The target is a YbjN domain-containing protein from an uncultured Oscillibacter sp.

Target sequence: MNTAVKFFTDYMEKKNVRYTILRDDLVQVSFKGKNMPQIEVRFCFGDDGRDVSAHVFSIAKVPDEKVGNACFACSNLNDKWRWVKFYLDSDNEVTAGLDAVIDPYTTGEECFELLIRMCDIVDEAYPDIMKMLWS

Starting minibinder sequence: GPNSPEYRERKRALLTNGRQVIRLAEKITVEELKKFLRKYEKLVEKYGLSDDPEVREELARLRAVIERKSQ

In silico complex, binder last:
Amino acid sequence: MNTAVKFFTDYMEKKNVRYTILRDDLVQVSFKGKNMPQIEVRFCFGDDGRDVSAHVFSIAKVPDEKVGNACFACSNLNDKWRWVKFYLDSDNEVTAGLDAVIDPYTTGEECFELLIRMCDIVDEAYPDIMKMLWS
Amino acid sequence: GPNSPEYRERKRALLTNGRQVIRLAEKITVEELKKFLRKYEKLVEKYGLSDDPEVREELARLRAVIERKSQ
């Protein structure tokens, strides 16, 4: 098992936060937001334990005719929020992502902070994303 | 300046947004692309990024995509 995964999951245990190890470098944490019912954050750790990426996939499915609207919405969100960037993936689904450098001694603490920021930002952005789909 | 956190963050957002639009250009109308470019240009000016080499290159790519789709 990737050492960064162990550091992260040990910290989640201390914080009494449930998680799922999907792969030896991949951990998923689920959170219920005020606006978005289920926010699933996936943490992917680099082989040397010095970097991490975190993603929330499938925030919204965007039909082809609304790809332009979605790009505007993502642009506005990216101008508004630091840390997290919103984009459409290859399946026309709105995705949020971040990348960070981490240190072995502070991995759990740093990634827990990233989890909180990701969840807060995605939840706050969710109404704007839904409004884009229905406008 | 170029080393300030605000400059770096605004530049990151602009480059992220530009790359996304270029990647998805096949699914975006010329009218929408032109509207995006107008807003993009205003933000470049607002944030003082007009002379940034990477931002200038991204602007050139956006303009080229619009030109190709307009033909």
């Amino acid at each position: 098992m990737n050492t960064a995964v162990k550091f992260f999951t040990d910290y989640m245990e201390k914080k009494n936060v449930r998680y799922t190890i999907l792969r030896d470098d991949l951990v998923q944490v689920s959170f219920k937001g005020k606006n978005m019912p289920q926010i699933e954050v996936r943490f992917c750790f680099g082989d040397d334990g010095r970097d991490v990426s975190a993603h929330v996939f499938s925030i919204a499915k965007v039909p082809d005719e609304k790809v332009g609207n979605a790009c505007f919405a993502c642009s506005n969100l990216n101008d508004k929020w630091r840390w997290v960037k919103f984009y459409l993936d290859s399946d026309n689904e709105v995705t949020a992502g971040l990348d960070a450098v981490i240190d072995p001694y502070t991995t759990g603490e740093e990634c827990f902070e990233l989890l909180i920021r990701m969840c807060d930002i995605v939840d706050e952005a969710y109404p704007d994303i839904m409004k884009m789909l229905w406008s | 300046g170029p080393n300030s956190p605000e400059y770096r963050e605004r530049k990151r957002a602009l480059l992220t947004n530009g790359r996304q639009v270029i990647r998805l250009a096949e699914k975006i109308t010329v009218e929408e692309l032109k509207k995006f470019l107008r807003k993009y240009e205003k933000l470049v000016e607002k944030y003082g990024l007009s002379d940034d080499p990477e931002v200038r290159e991204e602007l050139a790519r956006l303009r080229a995509v619009i030109e190709r789709k307009s033909q």

All structures and changes in binding described here come from prediction, not from measurement.

## Mutant 1: E32K

E32K is predicted to be tolerated, performing about as well as the reference, the best design so far, which at this point is the starting sequence. E32, in the binder's second helix, only grazes target residues G68, N69 and F72. Lysine reverses the charge and forms a hydrogen bond to N69, yet brings no net benefit. This suggests a peripheral site where charge matters little. The reference is unchanged.

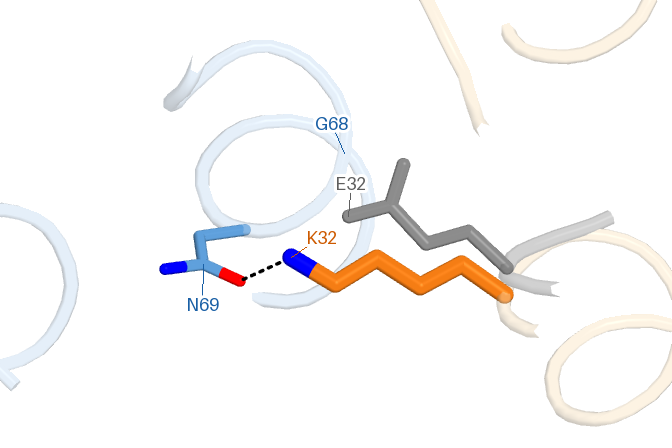
E32K beside target G68 and N69, with the old side chain in gray, the new one in orange and target residues in blue. Dashes in these pictures mark polar contacts in a single prediction; only those that persist from model to model count as bonds in the text.

## Mutant 2: K27F

K27F is predicted to be severely damaging. In the reference, K27 of the binder's first helix forms a salt bridge with target D64, lies against V67 and hydrogen bonds to N92. Lysine suits this mixed surface because it carries a charged amine on a nonpolar stem. Phenylalanine can supply neither polar interaction, a likely reason for the loss, although the mutant cannot be placed reliably on the target and its contacts are unknown. K27 stays.

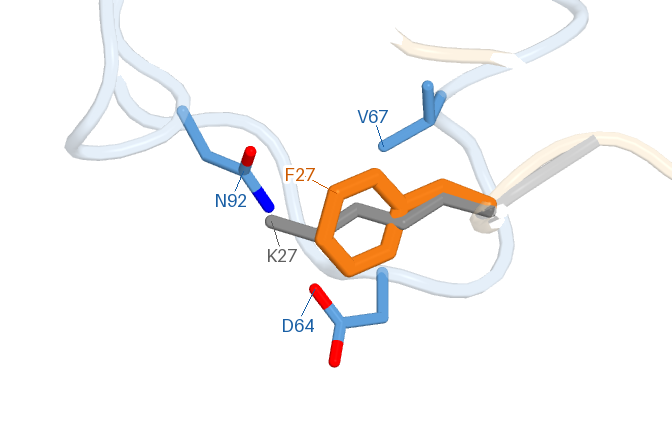
K27F superimposed on the reference pose, with target D64, V67 and N92.

## Mutant 3: E32D

The shorter acid introduced by E32D is predicted to be tolerated, with no clear gain or loss. Aspartate keeps only a glancing contact with target F72, whereas glutamate also brushes G68 and N69. Together with E32K, this implies that those marginal contacts contribute little. The reference keeps E32.

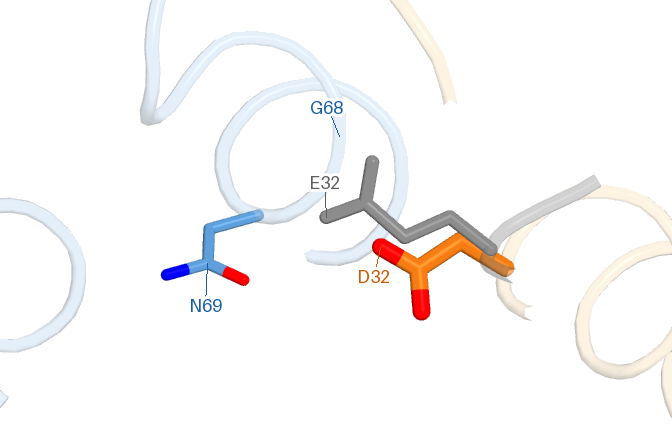
E32D near target G68 and N69.

## Mutant 4: K39R

K39R is predicted to be tolerated, leaving the design about level with the reference. K39, in the binder's second helix, hydrogen bonds to target N76. Arginine keeps that bond and, with its broader guanidinium group, also reaches S75, while binder L24 gains contact with target C71. The additions give no clear advantage, so either long, basic side chain appears adequate here. The mutation is not carried forward.

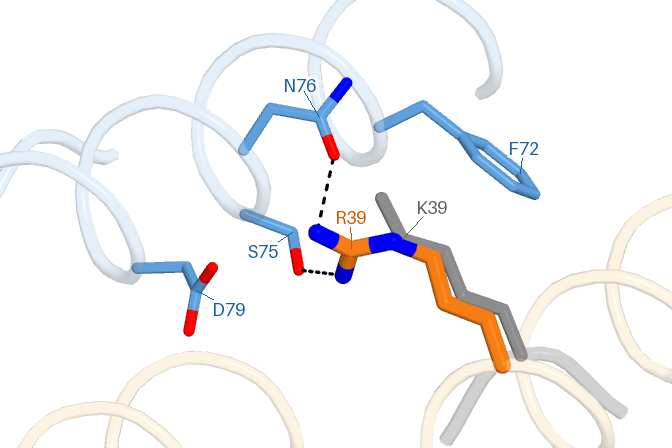
K39R with target F72, S75, N76 and D79.

## Mutant 5: I28Y

A large, damaging effect is predicted for I28Y. I28 lies in the loop between the binder's first two helices and rests against target V67 and G68. Because glycine has no side chain, a compact hydrophobic residue can sit close to the target helix there. Tyrosine is longer and ends in a polar group, and it may simply not fit. No dependable pose emerges for the mutant, so this remains an inference. I28 is retained.

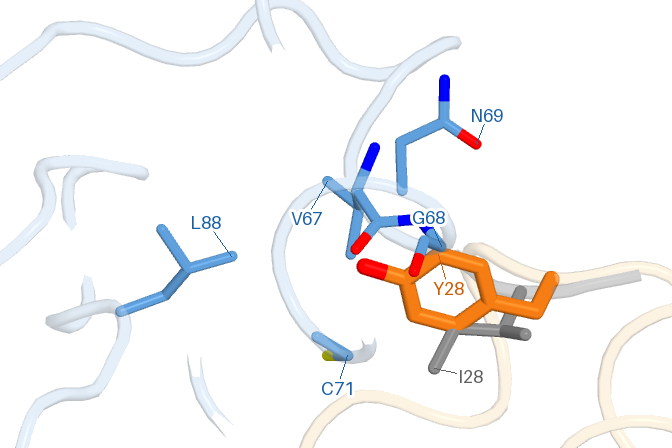
I28Y overlaid on the reference pose, among target V67, G68, N69, C71 and L88.

## Mutant 6: K27E

K27E is predicted to be highly damaging. It replaces the lysine that pairs with target D64, and also contacts V67 and N92, with an acid that would be expected to repel D64. The mutant's placement is too uncertain to assign new contacts. Both an aromatic and an acidic replacement fare badly, which is consistent with a need for positive charge at this position. The reference keeps K27.

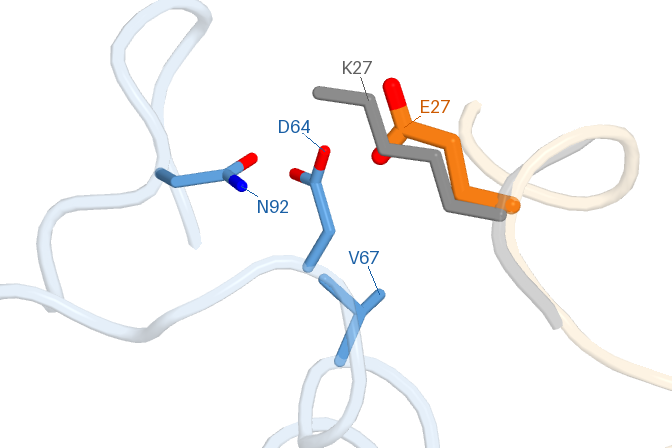
K27E laid onto the reference pose, next to target D64, V67 and N92.

## Mutant 7: R23I

R23I is predicted to be damaging. R23, in the binder's first helix, hydrogen bonds to the backbone of L88 in a target strand. Isoleucine is shorter, has no side-chain donor and makes no persistent contact with the target. The decline probably reflects the loss of a polar group able to reach that backbone. R23 is kept.

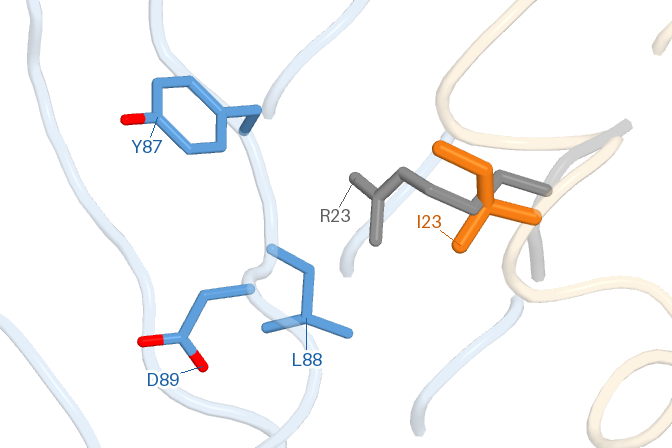
R23I alongside target Y87, L88 and D89.

## Mutant 8: F36I

The prediction for F36I is strongly damaging. F36, in the binder's second helix, packs against target F72, whereas isoleucine only skims G68, C71 and F72. Elsewhere, binder K39 settles against F72 and binder Y40 gains a hydrogen bond to target S75, but these do not compensate. Hydrophobicity alone seems insufficient, and the site probably needs the reach and broad face of an aromatic ring. The reference is unchanged.

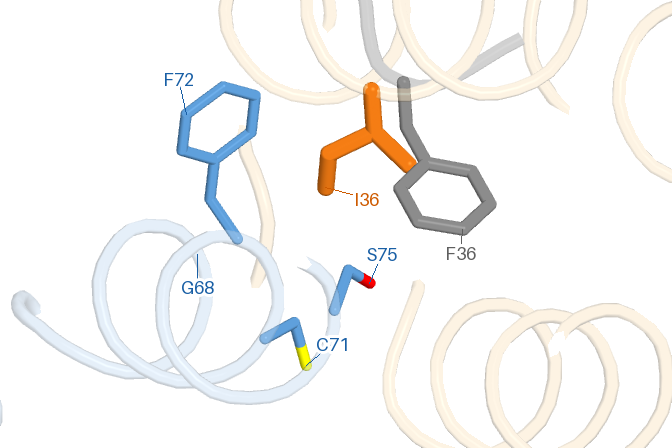
F36I with target G68, C71, F72 and S75.

## Mutant 9: Y47H

Y47H is predicted to be advantageous. Y47, in the binder's second helix, has no stable contact with the target, while histidine forms a hydrogen bond to target D79. The smaller imidazole ring may present its donor at a better distance from the carboxylate than the tyrosine hydroxyl can. Binder A13 also gains contact with target K85, and the bond from binder K27 to target N92 is lost. The new bond to D79 is the most direct explanation for the improvement. This mutant becomes the reference.

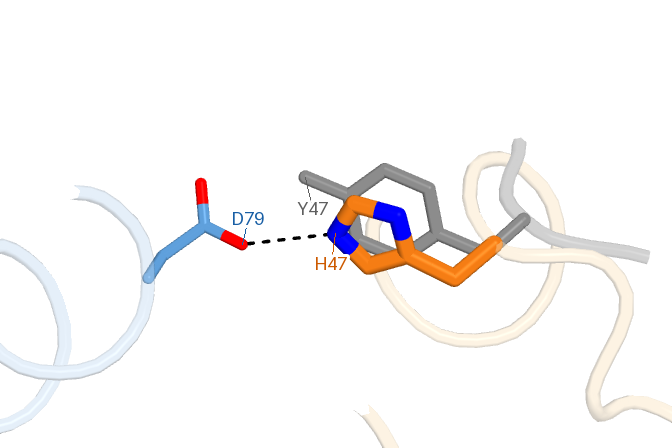
Y47H and target D79.

## Mutant 10: Q20E

Q20E is predicted to be very damaging. Q20, in the binder's first helix, lies against target C71 and Y87 and hydrogen bonds to the L88 backbone. Glutamate keeps the contacts with Y87 and L88 but loses C71. Binder K27 regains its bond to target N92, and binder A13 loses contact with target K85. These shifts seem small for so large an effect. Since the two side chains are nearly identical in shape, a plausible cause is the cost of partly burying a negative charge. The mutation is dropped.

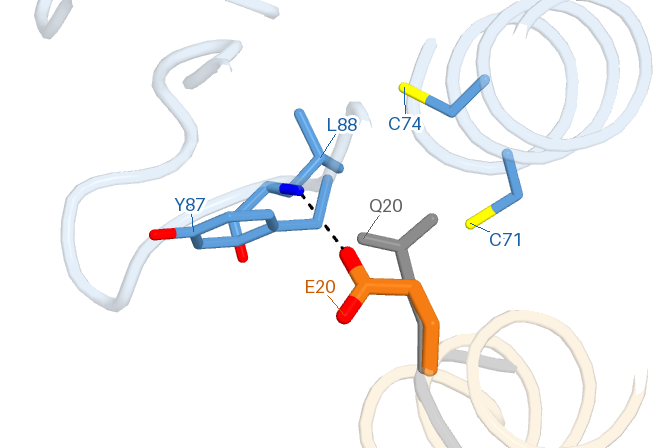
Q20E among target C71, C74, Y87 and L88.

## Mutant 11: Q20N

Shortening the same side chain with Q20N is predicted to be advantageous. Asparagine preserves the contact with target Y87 and the hydrogen bond to the L88 backbone, while giving up C71. Binder K27 recovers its bond to target N92, and binder K39 now lies against target F72.

Q20E also loses C71 and restores the N92 bond, so neither change explains the opposite outcomes. A neutral amide appears to be what the site favors, and the shorter one may fit with less strain or lose less flexibility on binding. The new reference carries Y47H and Q20N.

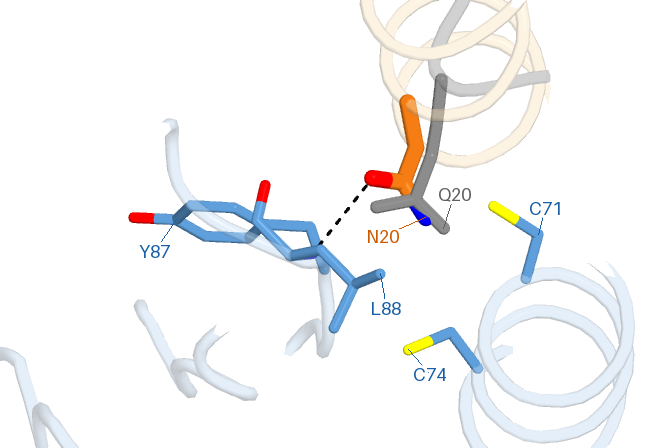
Q20N among target C71, C74, Y87 and L88.

## Mutant 12: E32P

E32P is predicted to be severely damaging. Proline makes firmer contact with target F72 than glutamate, which only brushes G68, N69 and F72. Farther along the binder's second helix, however, K46 loses the salt bridge it makes with target D79 in the current reference. Because lysine and aspartate are both tolerated at position 32, the cause probably lies in the backbone. Proline lacks an amide hydrogen and restricts backbone geometry, so it may distort or reposition the helix. E32 remains.

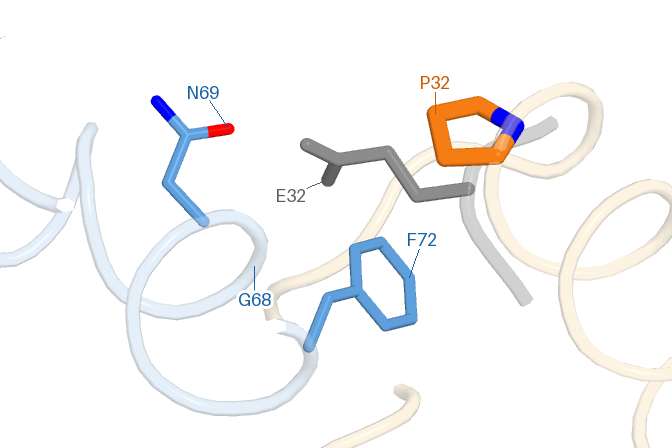
E32P beside target G68, N69 and F72.

## Mutant 13: K46F

For K46F, the predicted effect is heavily damaging. Phenylalanine cannot replace the salt bridge from binder K46 to target D79, and it finds no lasting contact of its own. Binder R10 also loses its salt bridge with D79, binder H47 loses its hydrogen bond to the same residue, and binder K39 separates from target F72. The spread of these losses suggests that K46 helps hold together a polar network linking both binder helices to D79. The reference keeps the lysine.

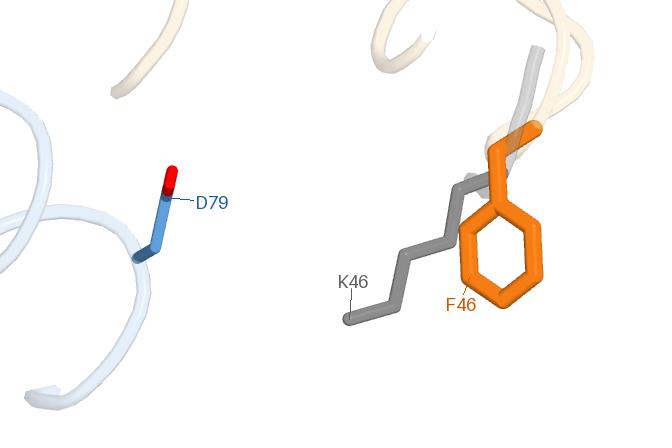
K46F and target D79.

## Mutant 14: N17E

N17E is predicted to be damaging. N17, in the binder's first helix, hydrogen bonds to target S75 and N78 and fits against S75, and glutamate retains these interactions. The differences lie nearby. The binder gains a salt bridge from E9 to target R82, a bond from R10 to the target N78 backbone and contact between K39 and target S75. It loses the salt bridge from R10 to target D79, the bond from R12 to the target W83 backbone and contact between A13 and target N78. The longer side chain may keep its own partners only by displacing the helix. The mutation is not adopted.

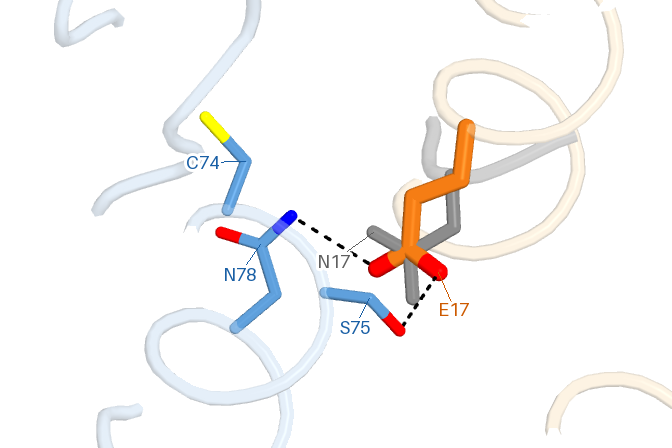
N17E with target C74, S75 and N78.

## Mutant 15: E9Y

A damaging result is predicted for E9Y. E9, early in the binder's first helix, lies against target R82, hydrogen bonds to the W83 backbone and forms a salt bridge with K85. Tyrosine keeps only the R82 contact. Binder E6 gains a salt bridge with R82, but binder R10 comes close to that same positive residue, and binder R12 loses its packing against target K85. This basic patch appears better served by a carboxylate than by an aromatic ring. E9 is retained.

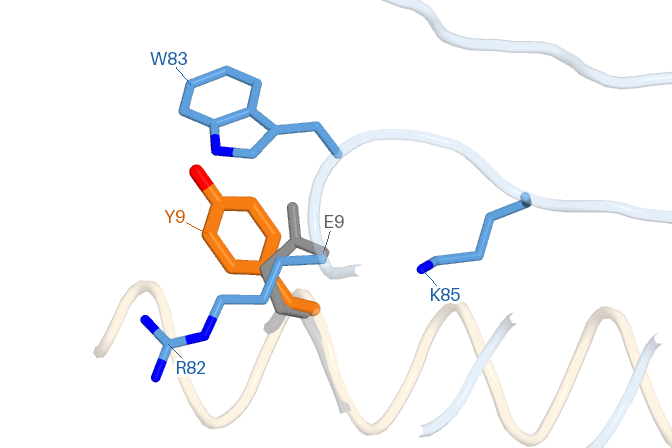
E9Y near target R82, W83 and K85.

## Mutant 16: L43Q

L43Q is predicted to be damaging. L43, in the binder's second helix, makes only light contact with target S75 and D79, and glutamine merely grazes D79. Around it, binder K39 gains a hydrogen bond to S75 and a salt bridge with D79, while binder R10, K46 and H47 all lose their side-chain interactions with D79. Leucine may therefore act indirectly, supporting the helix packing that positions these residues. The reference is unchanged.

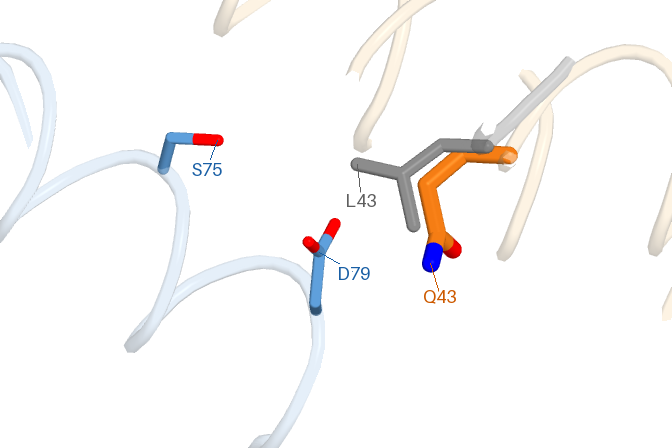
L43Q with target S75 and D79.

## Mutant 17: N20Y

N20Y is predicted to be strongly damaging. Binder N20 sits against target Y87 and hydrogen bonds to the L88 backbone, whereas the tyrosine mutant yields no trustworthy complex. A bulky ring probably cannot be accommodated where the small amide fits. That reading agrees with the preference for asparagine over glutamine, but there is no pose to confirm it. N20 stays.

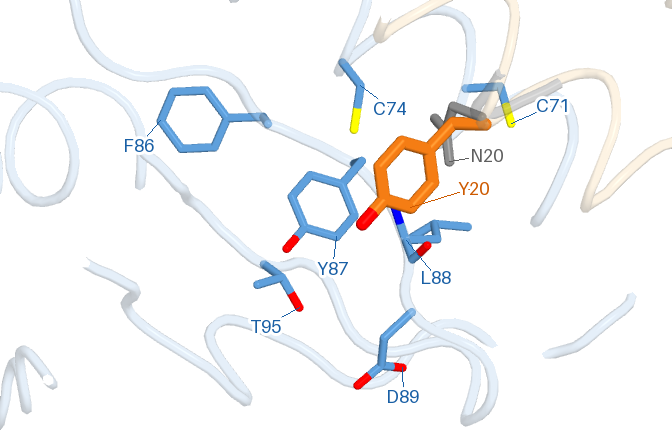
N20Y superimposed on the reference pose, with target C71, C74, F86, Y87, L88, D89 and T95.

## Mutant 18: N17D

N17D is predicted to be advantageous. Aspartate keeps asparagine's hydrogen bonds to target S75 and N78 and its packing against S75, and nothing changes elsewhere, so the contacts alone do not explain the gain. A carboxylate may accept stronger hydrogen bonds while preserving the original geometry. Glutamate has the same charge but is predicted to be damaging, which suggests that an acid helps only at the shorter length. The mutation is carried forward.

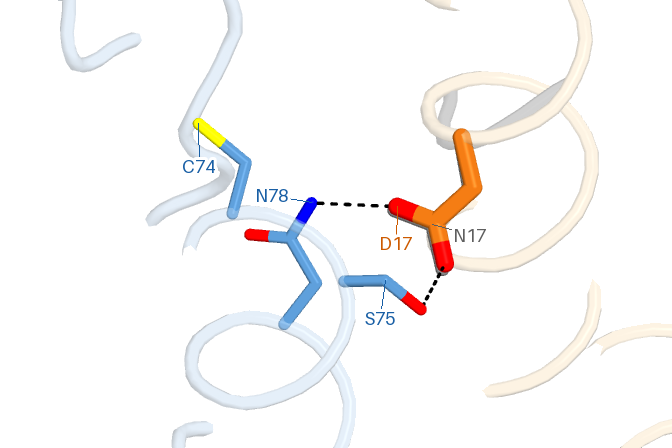
N17D with target C74, S75 and N78.

## The resulting design

The best design combines N17D, Q20N and Y47H. It is predicted to bind far better than the starting sequence, and its interface is modelled with confidence.

Final sequence: GPNSPEYRERKRALLTDGRNVIRLAEKITVEELKKFLRKYEKLVEKHGLSDDPEVREELARLRAVIERKSQ

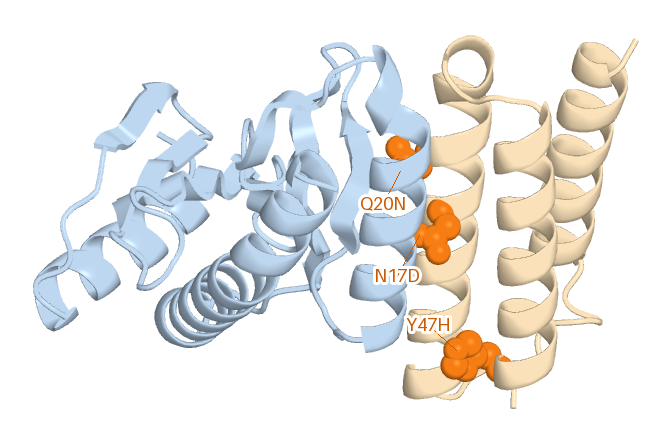
The final complex, with the target in pale blue, the binder in pale orange and the side chains that differ from the start as orange spheres.

## What the target favors

Along the binder's first helix, the predictions favor closely matched polar side chains. These are an acid at position 9 for target R82 and K85, a short acid at 17 for S75 and N78, and a small neutral amide at 20 for Y87 and the L88 backbone. A long donor at 23 reaches that same backbone, and lysine at 27 pairs with D64.

The hydrophobic contacts favor a compact residue at binder position 28, against target V67 and G68, and an aromatic ring at 36, against F72. Target D79 is best served by binder K46 and H47 together with R10, with L43 apparently supporting them. Position 39 accepts lysine or arginine, and position 32 accepts either charge.

The predictions disfavor bulky rings at binder positions 20 and 28, glutamate at 17, 20 or 27, proline at 32, a smaller aliphatic residue at 36 and glutamine at 43. They also disfavor replacing the charged residues at 9, 23, 27 and 46 with aromatic or aliphatic ones.